# A nanobody against a helix-turn-helix regulator

An arginine near the end of a helix marks the binding site on our target, a helix-turn-helix transcriptional regulator from Alphaproteobacteria. It offers a positive charge, a long stalk to lean against and a backbone that can hydrogen-bond. Every structure and every effect on binding here is computed by prediction, not measured.

Target sequence: MSDVARSFAMSEATFRRSLARSGLGFSRVLQNTRLEKGLALLQATDAPISQIALECGFKTPSHFSDSFKKRFGIKPKAIRSAGD

Starting nanobody: QVQLVESGGGLVQAGGSLRLSCAVSGRTSSIDRAGWFRQAPGKEREFVATIHWIVGSTLYADSVKGRFTISRDTAKNMVFLQMNSLKIEDTALYYCAVAFLLYTDEVRYPELWDYWGQGTQVTVSS

Folding the sequences together gives this model.
Amino acid sequence: MSDVARSFAMSEATFRRSLARSGLGFSRVLQNTRLEKGLALLQATDAPISQIALECGFKTPSHFSDSFKKRFGIKPKAIRSAGD
Amino acid sequence: QVQLVESGGGLVQAGGSLRLSCAVSGRTSSIDRAGWFRQAPGKEREFVATIHWIVGSTLYADSVKGRFTISRDTAKNMVFLQMNSLKIEDTALYYCAVAFLLYTDEVRYPELWDYWGQGTQVTVSS
Repeated sequence: MSDVARSFAMSEATFRRSLARSGLGFSRVLQNTRLEKGLALLQATDAPISQIALECGFKTPSHFSDSFKKRFGIKPKAIRSAGD
Repeated sequence: QVQLVESGGGLVQAGGSLRLSCAVSGRTSSIDRAGWFRQAPGKEREFVATIHWIVGSTLYADSVKGRFTISRDTAKNMVFLQMNSLKIEDTALYYCAVAFLLYTDEVRYPELWDYWGQGTQVTVSS
């Protein structure tokens, strides 16, 4: 990472920002869309988290939960606890 | 397209408290996160706190955990930083910022935030 950033005469943080905005973040944007759908379903329904994970296109509830926390900083279960 | 205006800075004694406000205007429907950064004289701008606009989850720099609280009012498009137990080391220019899409591990990098306020000075005296 830092060697590539030095090659383009930019900081590591600037290089990461450039990658994210140049389209190398395409799968990141697609996964974000799936996770936003998950958030909406968690807020709007009582459906089980395992069912929401599958409806959002995740193969497992644990993959959904880990990805959700990485995106939003909080686990899906906590969304429902906070909305209690 | 998005404008941020900080207020609430000032002079306060060590151990005291201060509340910063940030008014966000313009095209606010795209806000993913709001946050606070600070810059002391001769130092780099450093991360203080962030809040996810919709979910409300928070993250803090280790140096302020337990003393500072970030909050937001999505109806009024306001961001707040409650600063308690202030130390001389907290003296800095405090900036409000917003971002359109940041994952949790990206929030500490100032270069990844999209819009910034002009800052409000906080000075902590002994």

Numbering runs sequentially along each chain, not by an antibody scheme. The arginine is target R71, and its neighbours include R28, F72 and I74. Replacements are always in the nanobody, and each mutant is built on and compared with the best design so far.

## The arginines and the hydrophobic patch

Problem: In CDR1, D32 forms a salt bridge with target R71. In CDR3, L101 rests against target R28 and hydrogen-bonds to it through its own backbone. How would D32Q+L101W change the predicted interaction?

Solution: It would weaken it, leaving no reliable binding pose. Glutamine lacks the charge for a salt bridge, and tryptophan may crowd R28. Either could be responsible.

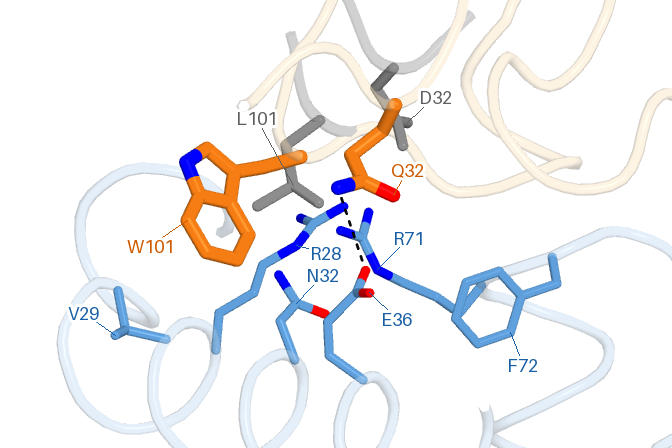
D32Q and L101W near target R28, N32 and R71, with old side chains gray, new ones orange and target residues blue. Only one of the repeated predictions is pictured each time, with dashes for its possible hydrogen bonds; some don't hold up in repeat predictions, and the text doesn't count them.

Problem: S30 in CDR1 has no lasting contact, while V55 in CDR2 nestles against target L39, F72 and I79. Does S30N+V55T improve predicted recognition?

Solution: No, it worsens, and the placement becomes uncertain. Threonine has valine's shape but brings a hydroxyl into a hydrophobic patch, making it the likelier culprit.

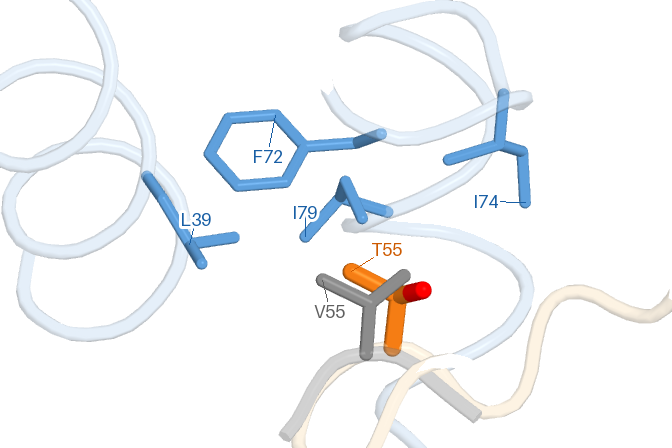
V55T beside target L39, F72, I74 and I79.

Problem: S57 in CDR2 hydrogen-bonds to the backbone of target F72 and touches I74. What happens to predicted affinity with S57D?

Solution: It falls, and no convincing pose remains. Aspartate normally cannot donate a hydrogen bond as serine can, and its charge probably sits poorly beside isoleucine.

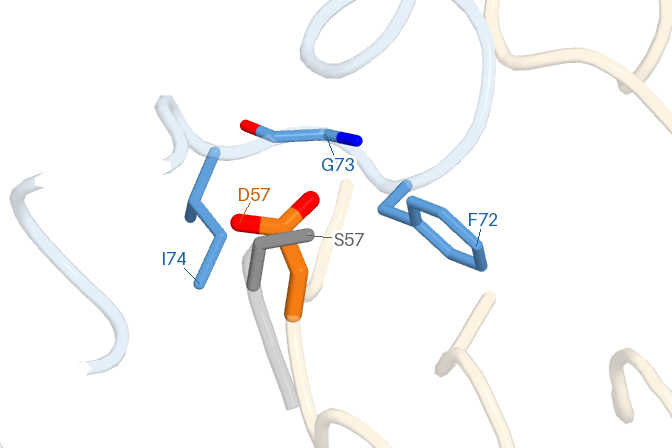
S57D beside target F72, G73 and I74.

## CDR3 and the target backbone

Problem: L101 lies against target R28, and the backbone of L112, further along CDR3, bonds to target R21. Is L101I+L112P expected to make the binder stickier?

Solution: No, likely less sticky, with no dependable pose. Isoleucine branches close to the backbone, while proline restricts it and removes its amide hydrogen. Either could disturb the loop.

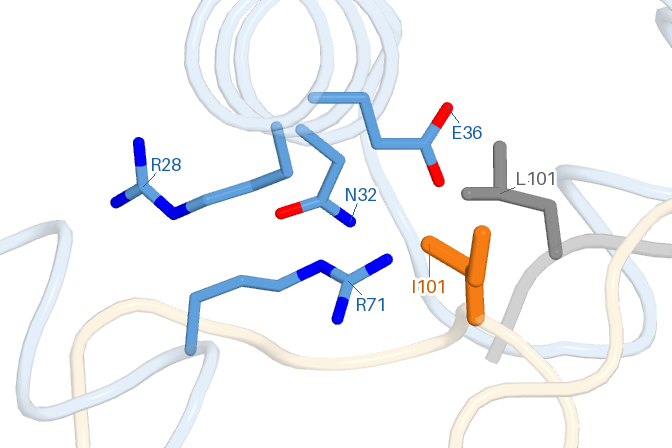
L101I near target R28, N32, E36 and R71.

Problem: Y109 in CDR3 makes no steady contact. How would Y109F change the modelled interaction?

Solution: It likely wouldn't change it. F109 also stays clear of the target, although L101 now touches target N32. The hydroxyl seems to matter little, and the starting design remains our reference.

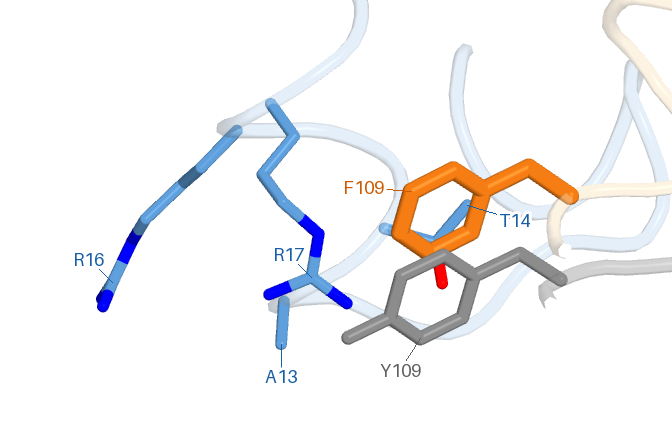
Y109F with target A13, T14, R16 and R17.

Problem: S57 bonds to the backbone of target F72, and the backbone of L102 in CDR3 bonds to target R71. Does S57G+L102V improve predicted recognition?

Solution: No, it worsens, and the binder has no clear placement. Glycine removes the serine hydroxyl, while valine might shift the backbone at 102. We cannot separate the two.

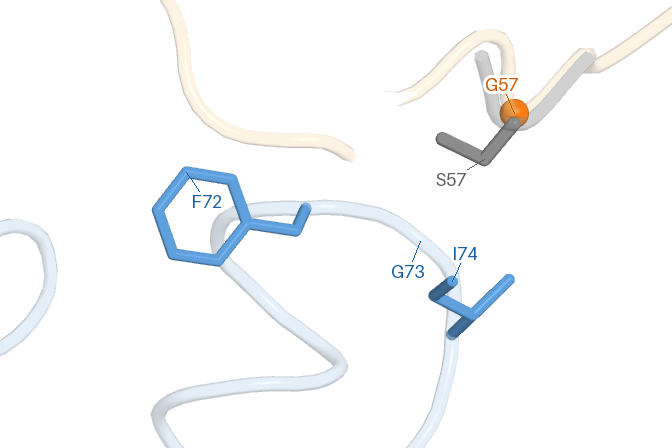
S57G near target F72, G73 and I74.

Problem: Y103 in CDR3 packs against target R28 and R71 and hydrogen-bonds to the R28 backbone. What happens to predicted affinity with Y103W?

Solution: It rises sharply, and we keep W103. The hydrogen bond goes, but the larger ring reaches target Q31, N32 and K70 as well as both arginines. Broad packing against these long side chains probably outweighs the lost bond. Elsewhere, L101 touches target N32, and binder D32 comes near the like-charged target E36.

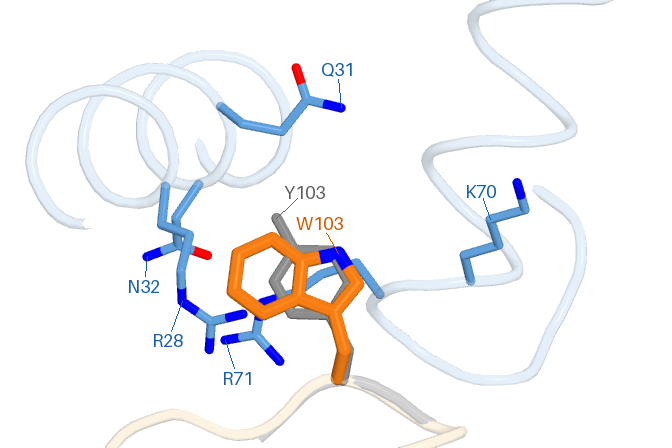
Y103W among target R28, Q31, N32, K70 and R71.

Problem: T104 in CDR3 hydrogen-bonds to the backbone of target K70 and G73 and rests on G73. E106 forms a salt bridge with target R28. Is T104I+E106Y expected to make the binder stickier?

Solution: No, likely much less sticky. I104 packs against K70, keeping only the bond between their backbones, and Y106 lies on target A20. Binder D105 takes over the R28 salt bridge, but L102 loses its bond to R71. The loop may be rearranging at a cost.

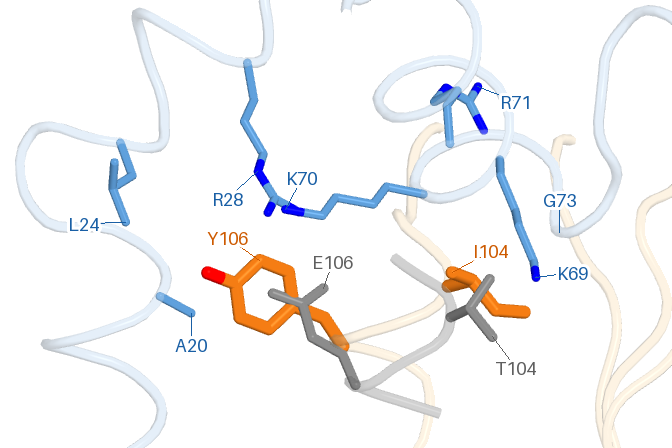
T104I and E106Y near target A20, R28, K70 and G73.

Problem: T104 again has its bonds to target K70 and G73. E111 in CDR3 touches target A13, and its backbone bonds to R17. How would T104V+E111G change the predicted interaction?

Solution: It would strengthen it, so both replacements stay. V104 packs against K70 and retains the backbone-to-backbone bond, while the G111 backbone bonds to target E12 and R16. Neither earns sole credit. Still, V104 makes the same contacts as I104 did, which casts suspicion on E106Y in the previous mutant.

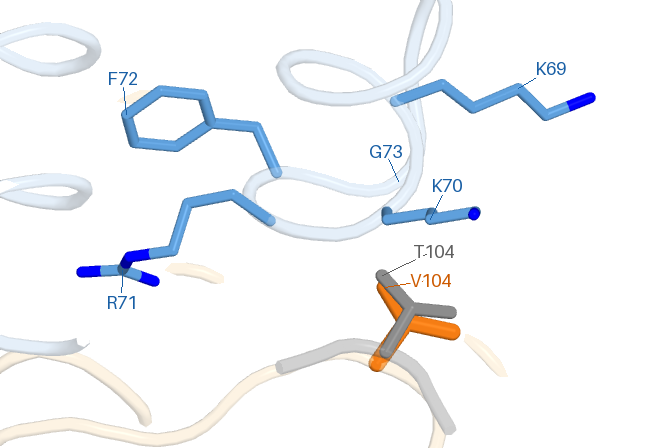
T104V beside target K69, K70, R71 and G73.

## The centre of the site and its rim

Problem: The L102 backbone bonds to target R71, and Y109 now just grazes target A5 and R6. Does L102W+Y109L improve predicted recognition?

Solution: No, it worsens greatly, with no trustworthy pose. Because Y109 is peripheral, the likelier cause is a bulky ring displacing the backbone at 102.

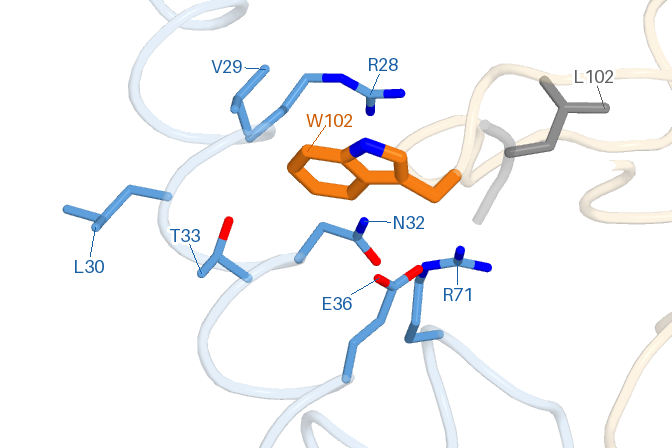
L102W overlaid on the earlier pose, near target R28, N32, E36 and R71.

Problem: V55 sits against target L39, F72 and I79, and W103 against target R28, N32, K70 and R71. What happens to predicted affinity with V55Y+W103F?

Solution: It falls steeply, and the pose becomes unreliable. Tyrosine may overfill the valine's place, while phenylalanine offers less surface than tryptophan. Both could contribute.

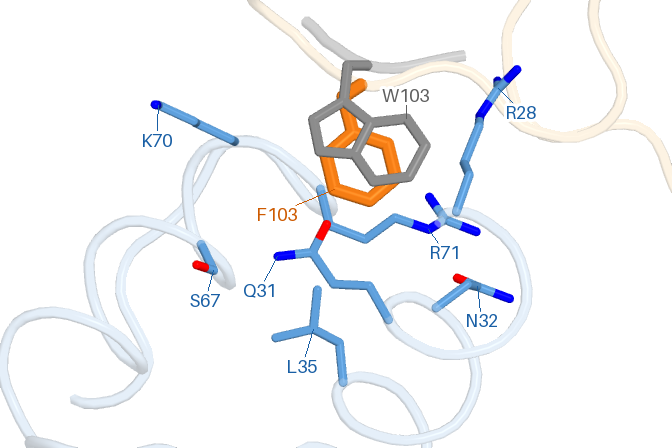
W103F among target R28, Q31, N32, K70 and R71.

Problem: L102 holds its backbone bond to target R71, while W113 in CDR3 only brushes target R16. Is L102W+W113Q expected to make the binder stickier?

Solution: No, likely far less sticky, with no settled placement. Two large losses now share L102W, which points toward crowding there, though W113 might also support the loop.

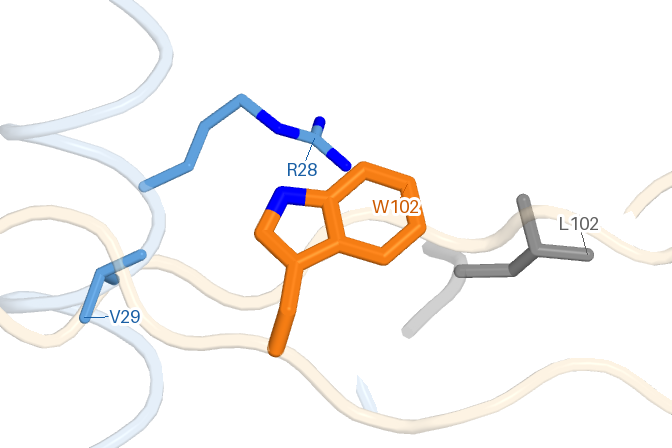
L102W overlaid on the earlier pose, beside target R28 and V29.

Problem: V55 occupies the patch of target L39, F72 and I79, and L112 now leans on target F15 and R16. How would V55W+L112I change the modelled interaction?

Solution: It would weaken it severely, and no credible pose emerges. Tryptophan, like tyrosine, may be too large at 55, although neither is tested alone.

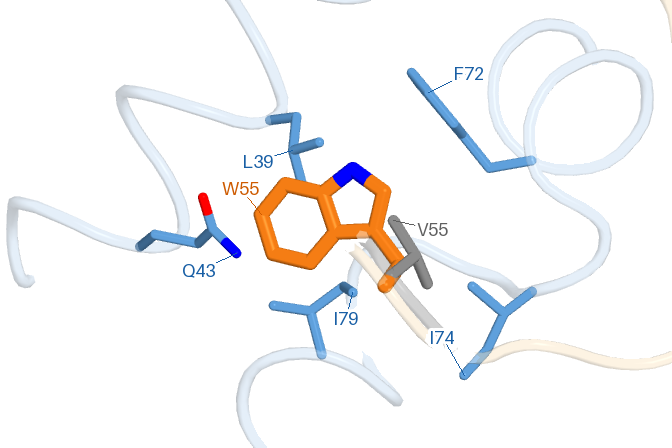
V55W overlaid on the earlier pose, near target L39, Q43, F72 and I79.

## Around the F72 turn

Problem: S57 bonds to the backbone of target F72 and touches I74. The G111 backbone bonds to target E12 and R16. Does S57M+G111K improve predicted recognition?

Solution: No, it worsens, and the binder shifts. M57 rests on target G73 without serine's hydrogen bond, and K111 finds no lasting partner. Losing either set of bonds could explain the slip.

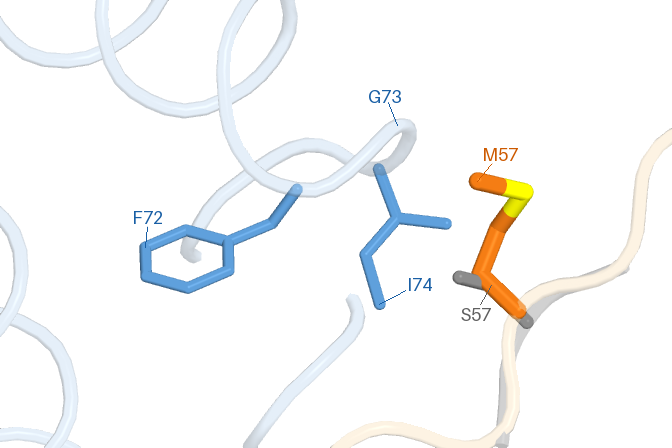
S57M near target F72, G73 and I74, with the old binder overlaid on the new pose.

Problem: S57 has those same contacts with target F72 and I74, and P110 in CDR3 skims target E12. What happens to predicted affinity with S57K+P110L?

Solution: It drops a long way, leaving the placement in doubt. Lysine, like the other replacements at 57, lacks serine's small hydroxyl group. Removing proline may also loosen CDR3.

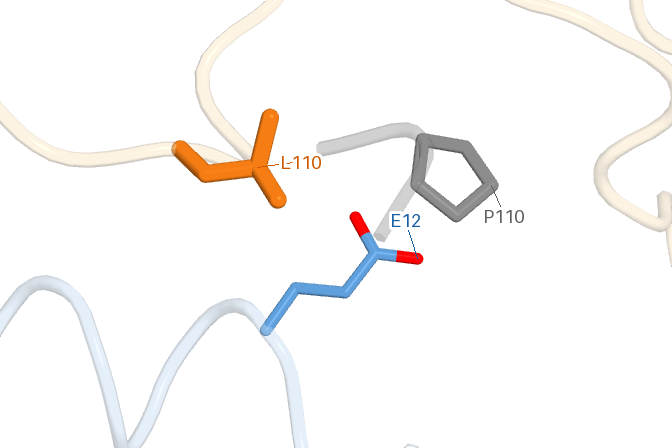
P110L overlaid on the earlier pose, beside target E12.

Problem: S30 is out of steady contact. R33 in CDR1 bonds to the backbone of target R71, bringing two positive charges close together. Is S30N+R33W expected to make the binder stickier?

Solution: Yes, likely stickier, and we keep both. W33 packs against target F72, S57 also touches target G73, and N30 stays out of contact. Exchanging charge repulsion for aromatic packing is the plausible gain, though the pair is not separated. The tolerance of N30 here also adds to the case against V55T.

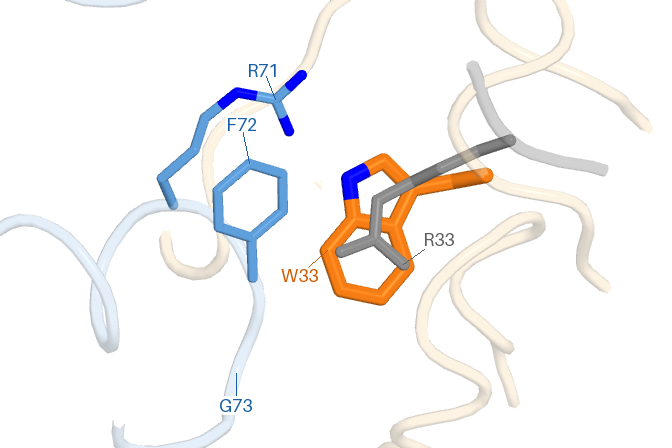
R33W beside target R71, F72 and G73.

## CDR3 and the arginine face

Problem: W103 now packs against target R28, Q31, K70 and R71, while G111 no longer has a steady contact. How would W103Q+G111V change the predicted interaction?

Solution: It would weaken it greatly, with no reliable pose. Glutamine probably cannot replace the ring's broad surface, and valine may restrict a bend that glycine allows.

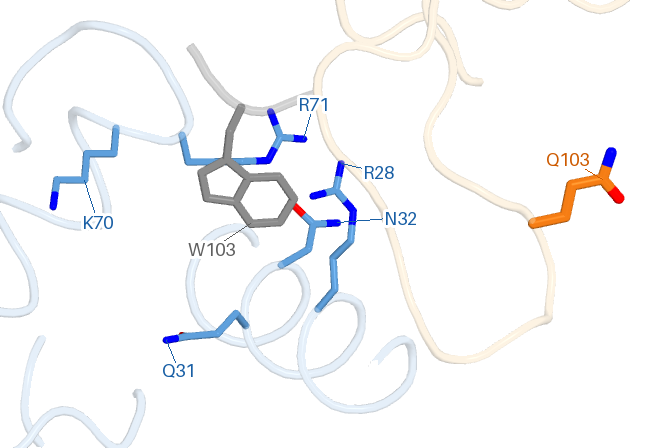
W103Q overlaid on the earlier pose, among target R28, Q31, N32, K70 and R71.

Problem: At this stage, neither F100 nor L112 in CDR3 touches the target consistently. Does F100L+L112K improve predicted recognition?

Solution: Yes, it improves, and both are carried forward. Neither new residue makes a steady contact, so the contacts do not explain the gain.

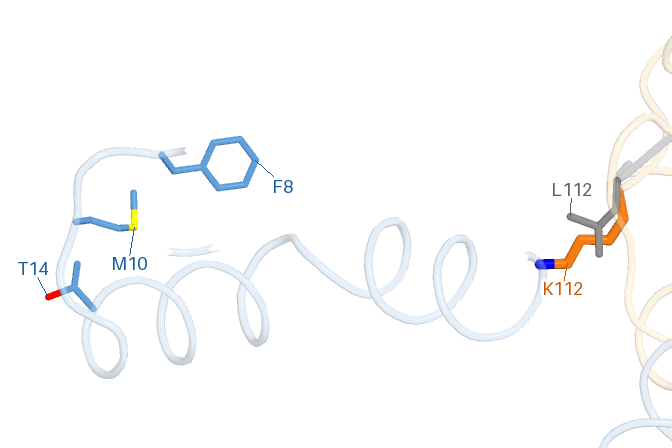
L112K with target F8, M10 and T14.

Problem: D32 forms its salt bridge with target R71. L101 packs against target N32, and its backbone bonds to target R28. What happens to predicted affinity with D32S+L101N?

Solution: It falls sharply. S32 hardly reaches R71, while N101 keeps the backbone bond and adds hydrogen bonds to target N32 and R71. W103 gains a bond to N32 and packing on target L35, and V55 trades target F72 for I74. The added polar contacts apparently cannot repay the lost salt bridge and leucine packing.

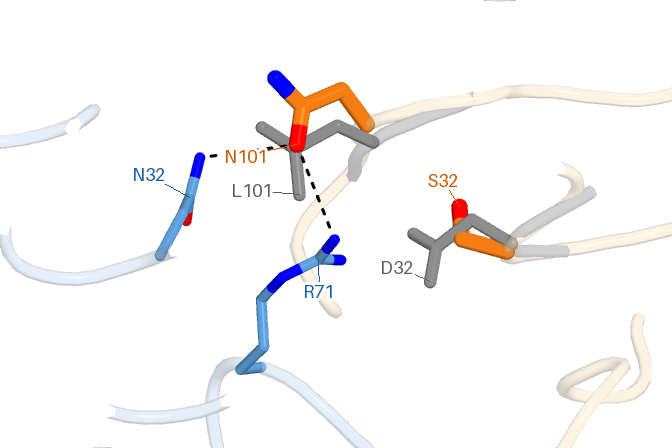
D32S and L101N near target N32 and R71, with the old binder overlaid on the new pose.

## What the target wants

The best design overall carries S30N+R33W+F100L+Y103W+T104V+E111G+L112K. Its interface is modelled with confidence, and it is predicted to bind far better than the starting nanobody.

Final nanobody: QVQLVESGGGLVQAGGSLRLSCAVSGRTSNIDWAGWFRQAPGKEREFVATIHWIVGSTLYADSVKGRFTISRDTAKNMVFLQMNSLKIEDTALYYCAVALLLWVDEVRYPGKWDYWGQGTQVTVSS

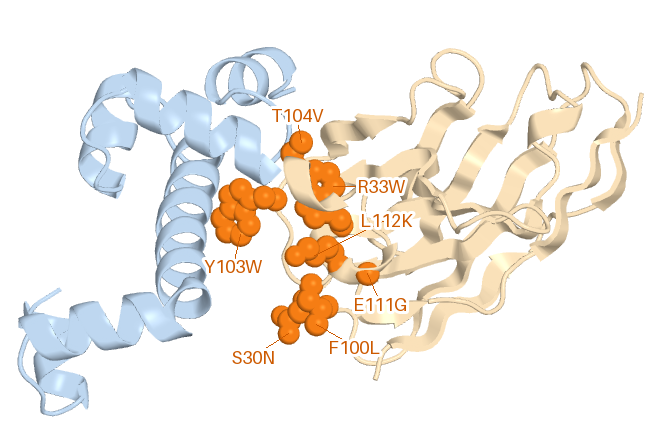
The final complex, with the target pale blue, the binder pale orange and side chains that differ from the start as orange spheres.

The predictions favor tryptophan at binder position 103, spread across target R28, N32, K70 and R71. It is the only gain traced to a single replacement. They also favor acidic residues at 32 and 106, paired with target R71 and R28. Leucines at 101 and 102 and valine at 104 appear to suit a loop whose backbone bonds to target R28, R71 and K70.

Around target F72, the favored arrangement is tryptophan at 33 beside the unchanged H52, a compact valine at 55 against target L39 and I79, and serine at 57 bonding to the target backbone.

The predictions argue against bulky rings at 55 and 102, a polar group at 55, a smaller side chain at 103, and giving up S57 or either acidic residue. Most of these warnings come from paired replacements, so they remain inferences.